Researcher: The target is nuclear receptor 2C2-associated protein from Fungi incertae sedis, possibly just one domain of it.

Target sequence: MTSLINPDTRIKVSSVLNRDTVNFGKQHLIDGNEETCWNSEQGLPQHILIDFPSTVSVSGIAITFQGGFAGKKCQVLGSLDSSPNDYSVQISTLYPEDISSTQTFTFDPTEGIKRLKIVFEESTDFYGRITVYKLDILGNTI

The starting design is a 67-residue minibinder: SRREMLLAAIAIVEGHIEDLGKKIERLKVKLAKSKKSDAKKIQAAIGRKSTNYGFYIQDLNRLLAQL

Predicted structure:
Amino acid sequence: MTSLINPDTRIKVSSVLNRDTVNFGKQHLIDGNEETCWNSEQGLPQHILIDFPSTVSVSGIAITFQGGFAGKKCQVLGSLDSSPNDYSVQISTLYPEDISSTQTFTFDPTEGIKRLKIVFEESTDFYGRITVYKLDILGNTI
Amino acid sequence: SRREMLLAAIAIVEGHIEDLGKKIERLKVKLAKSKKSDAKKIQAAIGRKSTNYGFYIQDLNRLLAQL
């Protein structure tokens, strides 16, 4: 089980606070800088999309929130290479804690995943804001 | 009780304010000692943390108004 994040991985997010991509954009999820983060707009749901360069086996997620702005309930969905925009593969439901340390979730491997969608359905923030310092996807290349 | 639930929520937010406030202060000290080449990066980090700090203050004020 290794990191599936590499230079060829593409990431998109549902929103960026004040559209300020320099300070709060998607690149901060994987830039390896603990001082930078993605901040969403207010309102739920929010999401992250991950596009892998080839199909993978997904078996875990490591995520670091800002306490107070944690995704309290998350759906992990996937798509197959034959239909990469159809996130019909239900992988896991996560219930992260409201803490600022890295939380790692492991689950049974799901094979043949081309893209991953993480949907934040609930936030510990009253206004539905999400702040993520780091995201890693764990599994194996096929 | 309702009051006890509010006081517990306030304590959580106050903890977040204290923790983030300390990080901001450490960055301000680092900025004052920084080389010109590092200053812009440190100012940006302060700016990002100050945004989340402001959100905590907003949350705290909302909770205090409900006591």

What does the site look like?

Modeller: It is mostly loops. The target offers aromatic surfaces at Phe24, Phe69, Phe126 and Tyr127, exposed backbone at Gly67 and Gly68, and charges at Glu35, Asp98, Asp125 and Arg129. The binder lays its second helix across them, with Phe55 against the target's Leu17, Phe69 and Arg129, while His16 reaches Gly67 from the first helix. Every structure and binding effect here, however plausible, is computed rather than measured.

Researcher: The starting design is the current lead. Does K41R, in the binder's second helix, undermine what it already does well?

Modeller: No, it is predicted to keep pace, and the lead stands. Neither lysine nor arginine holds a lasting contact with the target, and the charge is the same. Hydrogen bonds appear elsewhere, from binder His16 to target Asp98 and binder Lys49 to target Tyr133, without a clear benefit.

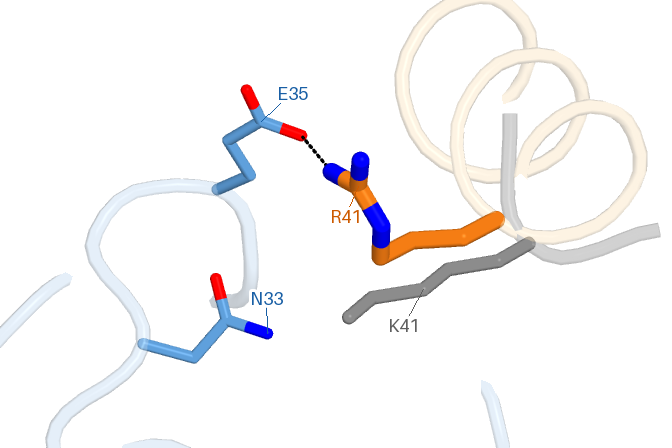
K41R near target Asn33 and Glu35, with the old side chain gray, the new one orange and the target's residues blue. The close-ups each come from a single predicted structure, whose polar contacts are dashed; the text follows the consensus of the predictions, so the two can differ.

Researcher: Tell me what R48A, further along that helix, does to affinity.

Modeller: It leaves predicted affinity about unchanged, so the lead stays. Arg48 lies against the target's Asn23 and Phe24 and hydrogen-bonds to the backbone of Glu35, whereas alanine only grazes that area. New contacts from binder Leu20 to target Gln66 and binder Lys49 to target Glu35 may compensate, though binder Asn52 slips off target Phe69.

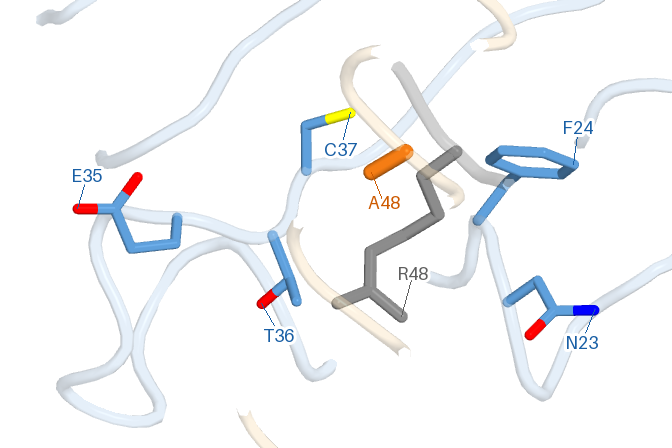
R48A with target Asn23, Phe24, Glu35, Thr36 and Cys37.

Researcher: Would you keep or drop N52S, a helical turn later?

Modeller: Drop it; predicted binding suffers. Asn52 hydrogen-bonds to the target's Asn39 and rests on Phe69. The serine variant has no reliable placement on the target, so I can only infer that this short, polar side chain does neither job well.

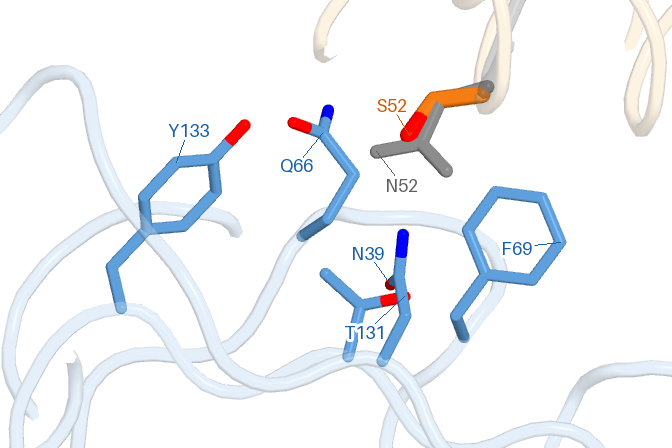
N52S with target Asn39, Gln66 and Phe69.

Researcher: Does Y56W, also in the second helix, bind more tightly than the current lead?

Modeller: No, far less tightly in the prediction. Tyr56 hydrogen-bonds to the target's Gln66 and the backbone of Gly67, and sits against Gly67 and Phe69. With tryptophan, the bound arrangement becomes uncertain. Its double ring may be too large to fit beside this loop.

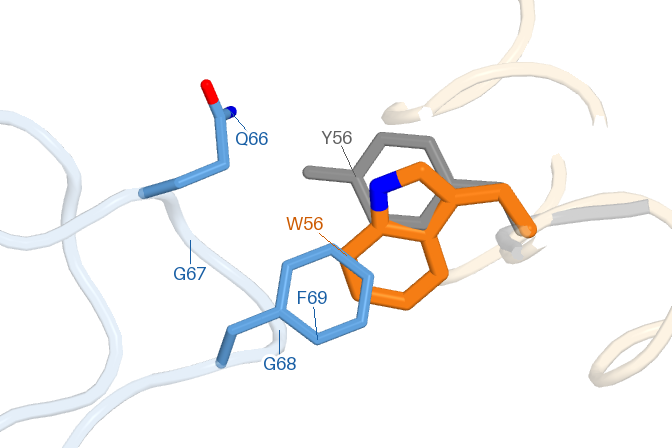
Y56W laid onto the earlier design's pose, with target Gln66, Gly67, Gly68 and Phe69.

Researcher: Does N52F undermine the current lead?

Modeller: No, predicted binding keeps pace, and we carry on with asparagine. Phenylalanine gives up the hydrogen bond to the target's Asn39 but spreads across Phe24, Cys37, Gln66, Phe69 and Thr131, while binder Arg48 loses touch with target Asn23. Burying nonpolar surface seems to make up for the missing bond.

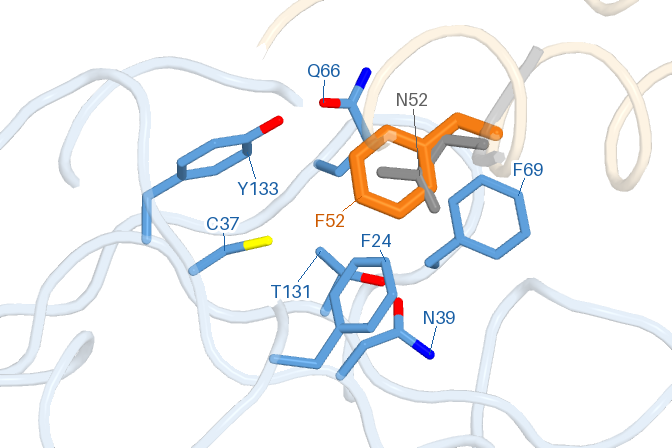
N52F with target Phe24, Cys37, Asn39, Gln66, Phe69 and Thr131.

Researcher: What does K49E, in the same helix, do to affinity?

Modeller: It lowers predicted affinity. Lys49 only brushes the target's Glu35 and Tyr133, yet the glutamate variant cannot be placed with confidence. Putting a negative charge near Glu35 probably creates repulsion, which needs no close contact to matter.

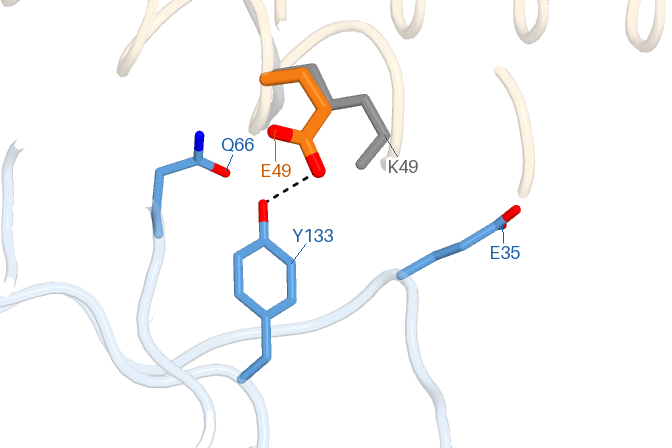
K49E with target Glu35, Gln66 and Tyr133.

Researcher: Would you keep N52V or drop it?

Modeller: Either way; predicted binding hardly shifts, so the lead is unchanged. Valine loses the bond to the target's Asn39 but nestles against Gln66 and Phe69. Taken with serine and phenylalanine, this suggests that position 52 can do without the hydrogen bond if it supplies enough nonpolar contact.

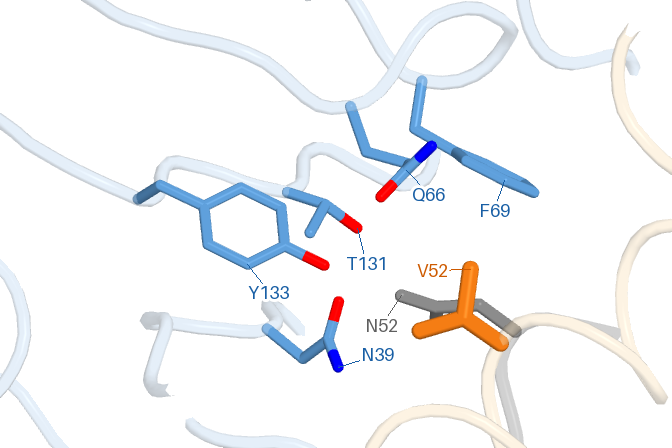
N52V with target Asn39, Gln66 and Phe69.

Researcher: Does Q58R, later in the second helix, bind more tightly than the current lead?

Modeller: No, it is expected to bind less tightly. Gln58 leans on the target's Tyr127 and hydrogen-bonds to Arg129. The arginine variant yields no dependable pose, plausibly because it swaps a hydrogen-bond acceptor for a positive charge facing another positive charge.

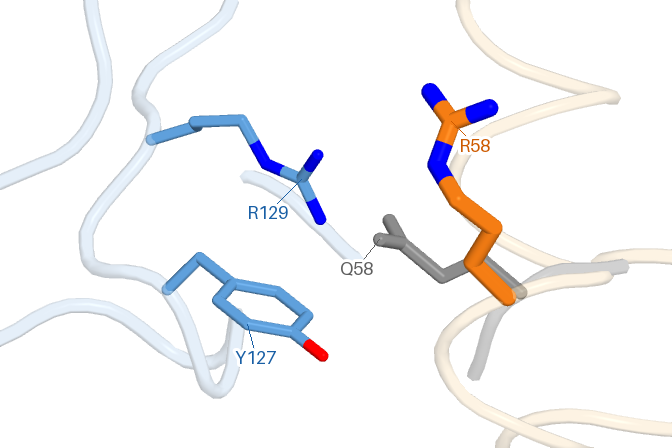
Q58R with target Tyr127 and Arg129.

Researcher: Does R48Y undermine what the current lead does well?

Modeller: Yes, by the prediction it does. Arginine's contacts with the target's Asn23, Phe24 and Glu35 give way to an uncertain binding arrangement. Since alanine is tolerated here, I suspect the trouble lies in fitting a rigid ring more than in losing arginine.

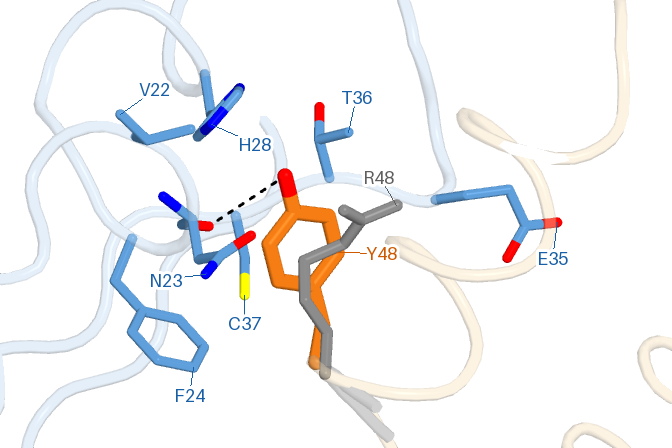
R48Y with target Asn23, Phe24, Glu35 and Thr36.

Researcher: Tell me what L20N, in the first helix, does to affinity.

Modeller: It raises predicted affinity, and this variant becomes the current lead. Leucine and asparagine both just skim the target's Gln66, so direct contact doesn't explain it. Nearby, binder His16 gains hydrogen bonds to target Asp98 and the Gly68 backbone, and binder Lys49 gains one to target Tyr133. The helices may settle better, but the Asp98 and Tyr133 bonds also appear with K41R, to no advantage.

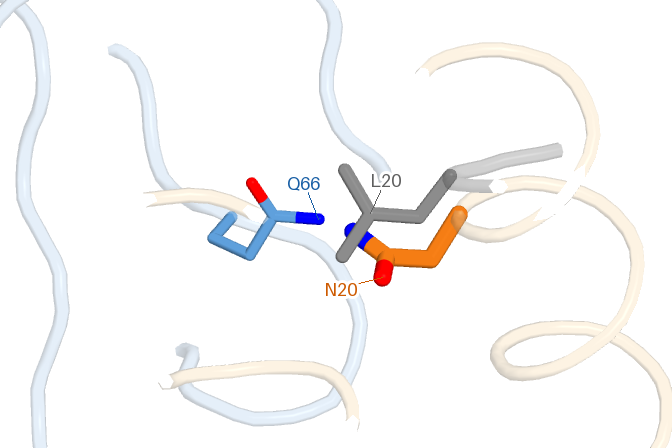
L20N beside target Gln66.

Researcher: Would you keep or drop D59N, in the second helix?

Modeller: Keep it; predicted binding improves, making this the current lead, with Asn20 retained. Asp59 forms a salt bridge with the target's Arg129 but sits close to the like-charged Asp125. Neutral asparagine hydrogen-bonds to both and preserves the contact with Phe126, while binder Gln58 picks up contact with target Tyr127. An amide can both donate and accept hydrogen bonds, and relieving the repulsion apparently outweighs losing the salt bridge.

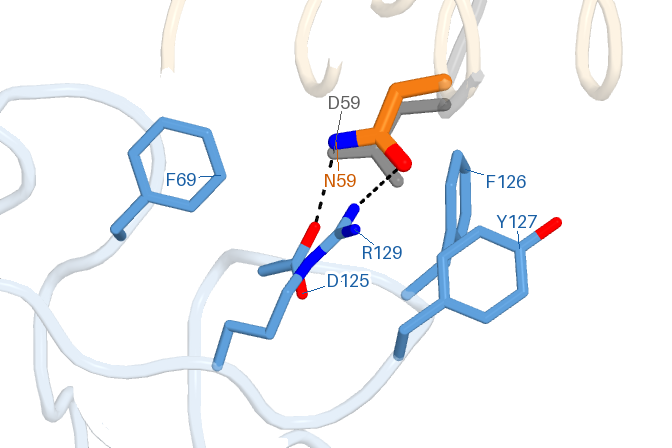
D59N with target Asp125, Phe126 and Arg129.

Researcher: Does Y56F bind more tightly than this lead?

Modeller: No, less tightly as modelled. Phenylalanine lies against the target's Gly68 and Phe69, but lacks the hydroxyl and loses the hydrogen bonds to Gln66 and Gly67. Those bonds may be what offsets the cost of fitting a bulky ring here.

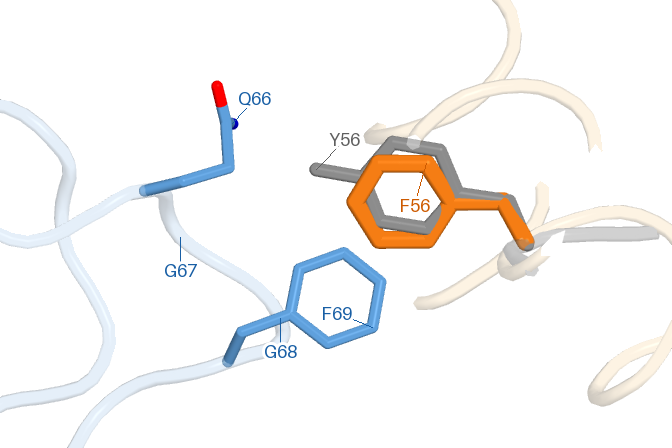
Y56F with target Gln66, Gly67, Gly68 and Phe69.

Researcher: Does R48W undermine the current lead?

Modeller: Yes, the predicted damage is large. Tryptophan stays on the target's Phe24 but trades Asn23, Thr36 and the Glu35 backbone bond for Cys37 and Asn39. Binder Thr51 leaves target Phe24, binder Asn52 loses its bond to target Asn39, and binder Asn59 loses its bond to target Arg129. The big ring seems to intrude on its neighbours and unsettle the helix.

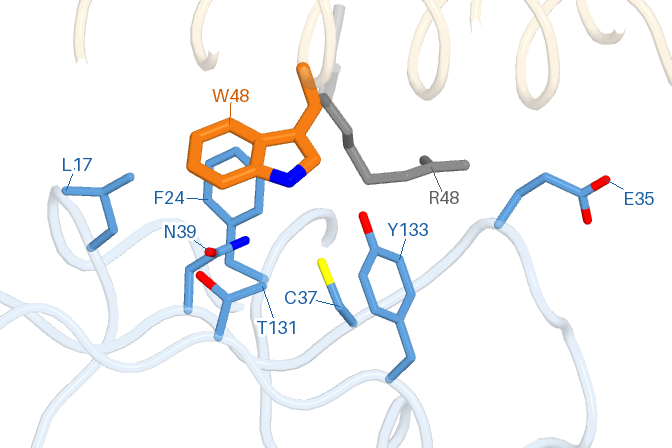
R48W with target Phe24, Glu35, Cys37 and Asn39.

Researcher: What does I12L, in the first helix, do to affinity?

Modeller: It lowers predicted affinity. Both side chains make only glancing contact with the target's Asp98, so the contacts offer no explanation.

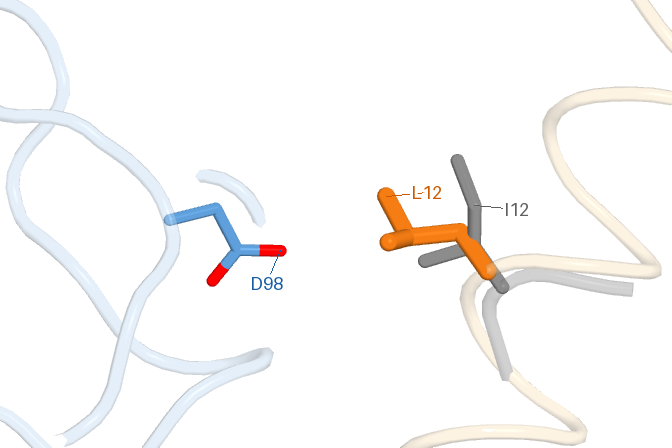
I12L beside target Asp98.

Researcher: Would you keep or drop L63F, near the end of the second helix?

Modeller: Drop it; binding is predicted to suffer. Leu63 rests on the target's Phe126, whereas phenylalanine finds no stable contact, and binder Asn59 comes off Phe126 too. A flat ring apparently cannot fit where the branched leucine does.

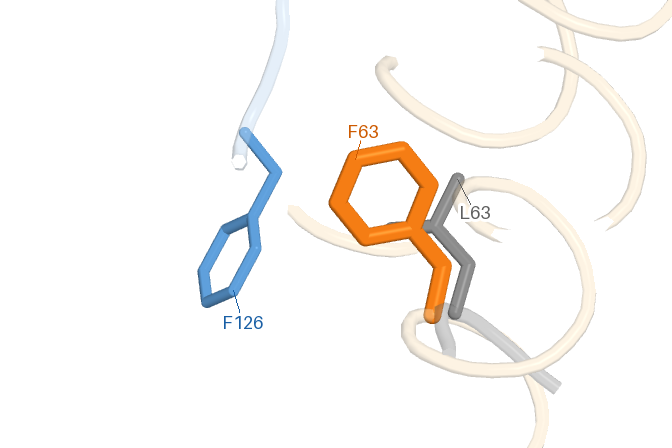
L63F beside target Phe126.

Researcher: Does T51Y, midway along that helix, bind more tightly than the current lead?

Modeller: No, far less tightly according to the prediction. Tyrosine keeps threonine's contact with the target's Phe24 and adds a hydrogen bond to Asn18. However, binder Arg48 loses target Asn23, binder Asn52 loses its bond to target Asn39, and binder Tyr56 no longer rests on target Gly67. The extra bulk probably shifts the helix, costing more than the new bond returns.

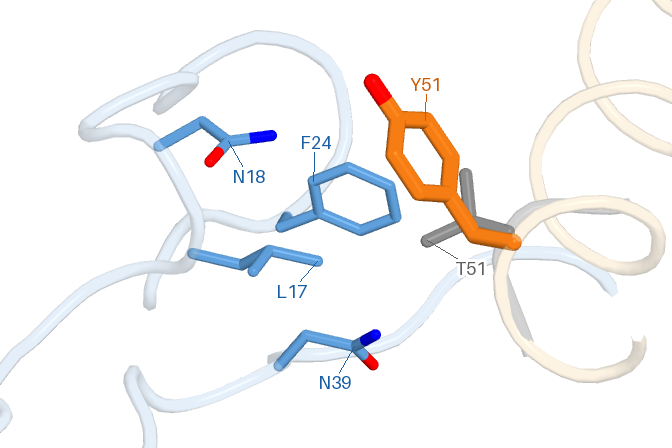
T51Y with target Leu17, Asn18, Phe24 and Asn39.

Researcher: Does Y56A undermine the current lead?

Modeller: No, it keeps pace in the prediction, and the lead stays. Alanine loses tyrosine's hydrogen bonds and scarcely reaches the target's Phe69. Binder His16 settles against target Asp98, while binder Asn52, Asn59 and Arg62 lose their links to target Phe69, Arg129 and Tyr127, respectively. Removing the ring seems to repay roughly what its contacts provide.

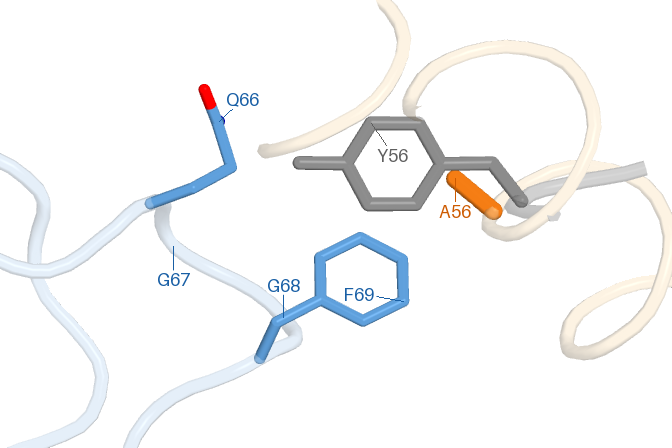
Y56A with target Gln66, Gly67, Gly68 and Phe69.

Researcher: Tell me what L63Y does to affinity.

Modeller: It lowers predicted affinity sharply. Leucine's contact with the target's Phe126 shrinks to a light touch on Thr124 and Phe126, and binder Asn59 again loses Phe126. As with phenylalanine, the ring appears to be a poor fit, and a hydroxyl doesn't rescue it.

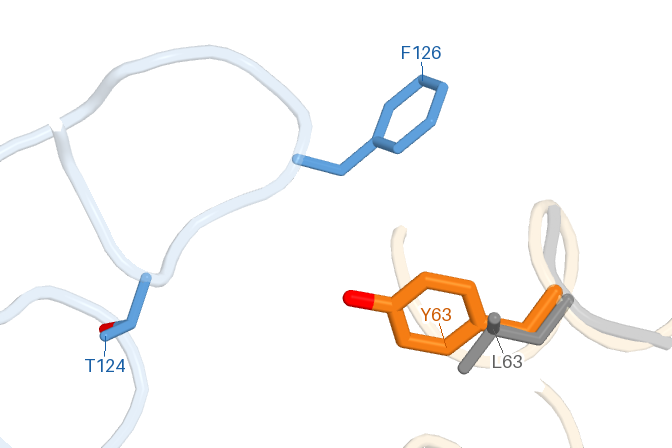
L63Y with target Thr124 and Phe126.

Researcher: Would you keep Y56L or drop it?

Modeller: Keep it; predicted binding improves, so it becomes the current lead. Leucine gives up the bonds to the target's Gln66 and Gly67 but stays against Phe69. As with alanine, binder His16 moves onto target Asp98, binder Asn59 loses its bond to target Arg129, and binder Arg62 leaves target Tyr127. My inference is that leucine supplies the hydrophobic contact alanine lacks without the awkward bulk of a ring.

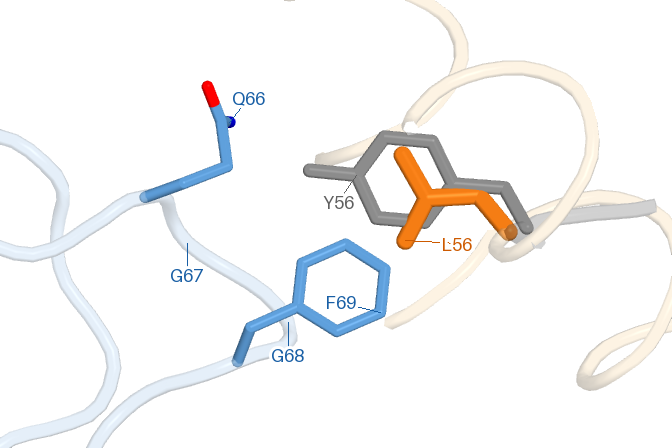
Y56L with target Gln66, Gly67, Gly68 and Phe69.

Researcher: Which design is best overall?

Modeller: The one carrying L20N, D59N and Y56L. It is predicted to bind far better than the starting design, and its modelled interface is confident.

Final sequence: SRREMLLAAIAIVEGHIEDNGKKIERLKVKLAKSKKSDAKKIQAAIGRKSTNYGFLIQNLNRLLAQL

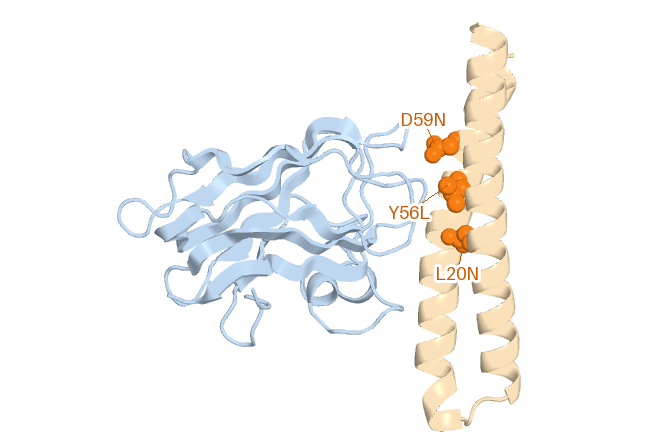
The final complex, with the target pale blue, the binder pale orange and the side chains that differ from the start as orange spheres.

Researcher: So what does this target want from a binder?

Modeller: The predictions favor a helix with well-fitted hydrophobic side chains: the binder's Phe55 and Leu56 on target Phe69, compact Thr51 on target Phe24, and Leu63 on target Phe126, alongside Arg62. Phe55 and Arg62 are never varied, so their roles rest on contacts alone.

Around that core, they favor neutral amides at binder positions 58 and 59, facing the target's Arg129 and Asp125, and lysine over glutamate at 49. Position 52 takes either asparagine, bonding to target Asn39, or a nonpolar residue that reaches Phe69. Position 48 accepts flexible arginine or small alanine. On the first helix, His16 holds the target's glycine loop and Asp98, with asparagine preferred at 20 and isoleucine at 12 for reasons that remain unclear.

The predictions argue against placing like charges near the target's Glu35, Asp125 or Arg129. On the binder, they disfavor serine at 52, phenylalanine or tryptophan at 56, and aromatic rings at 48, 51 and 63, even though the target's own surface is rich in aromatics.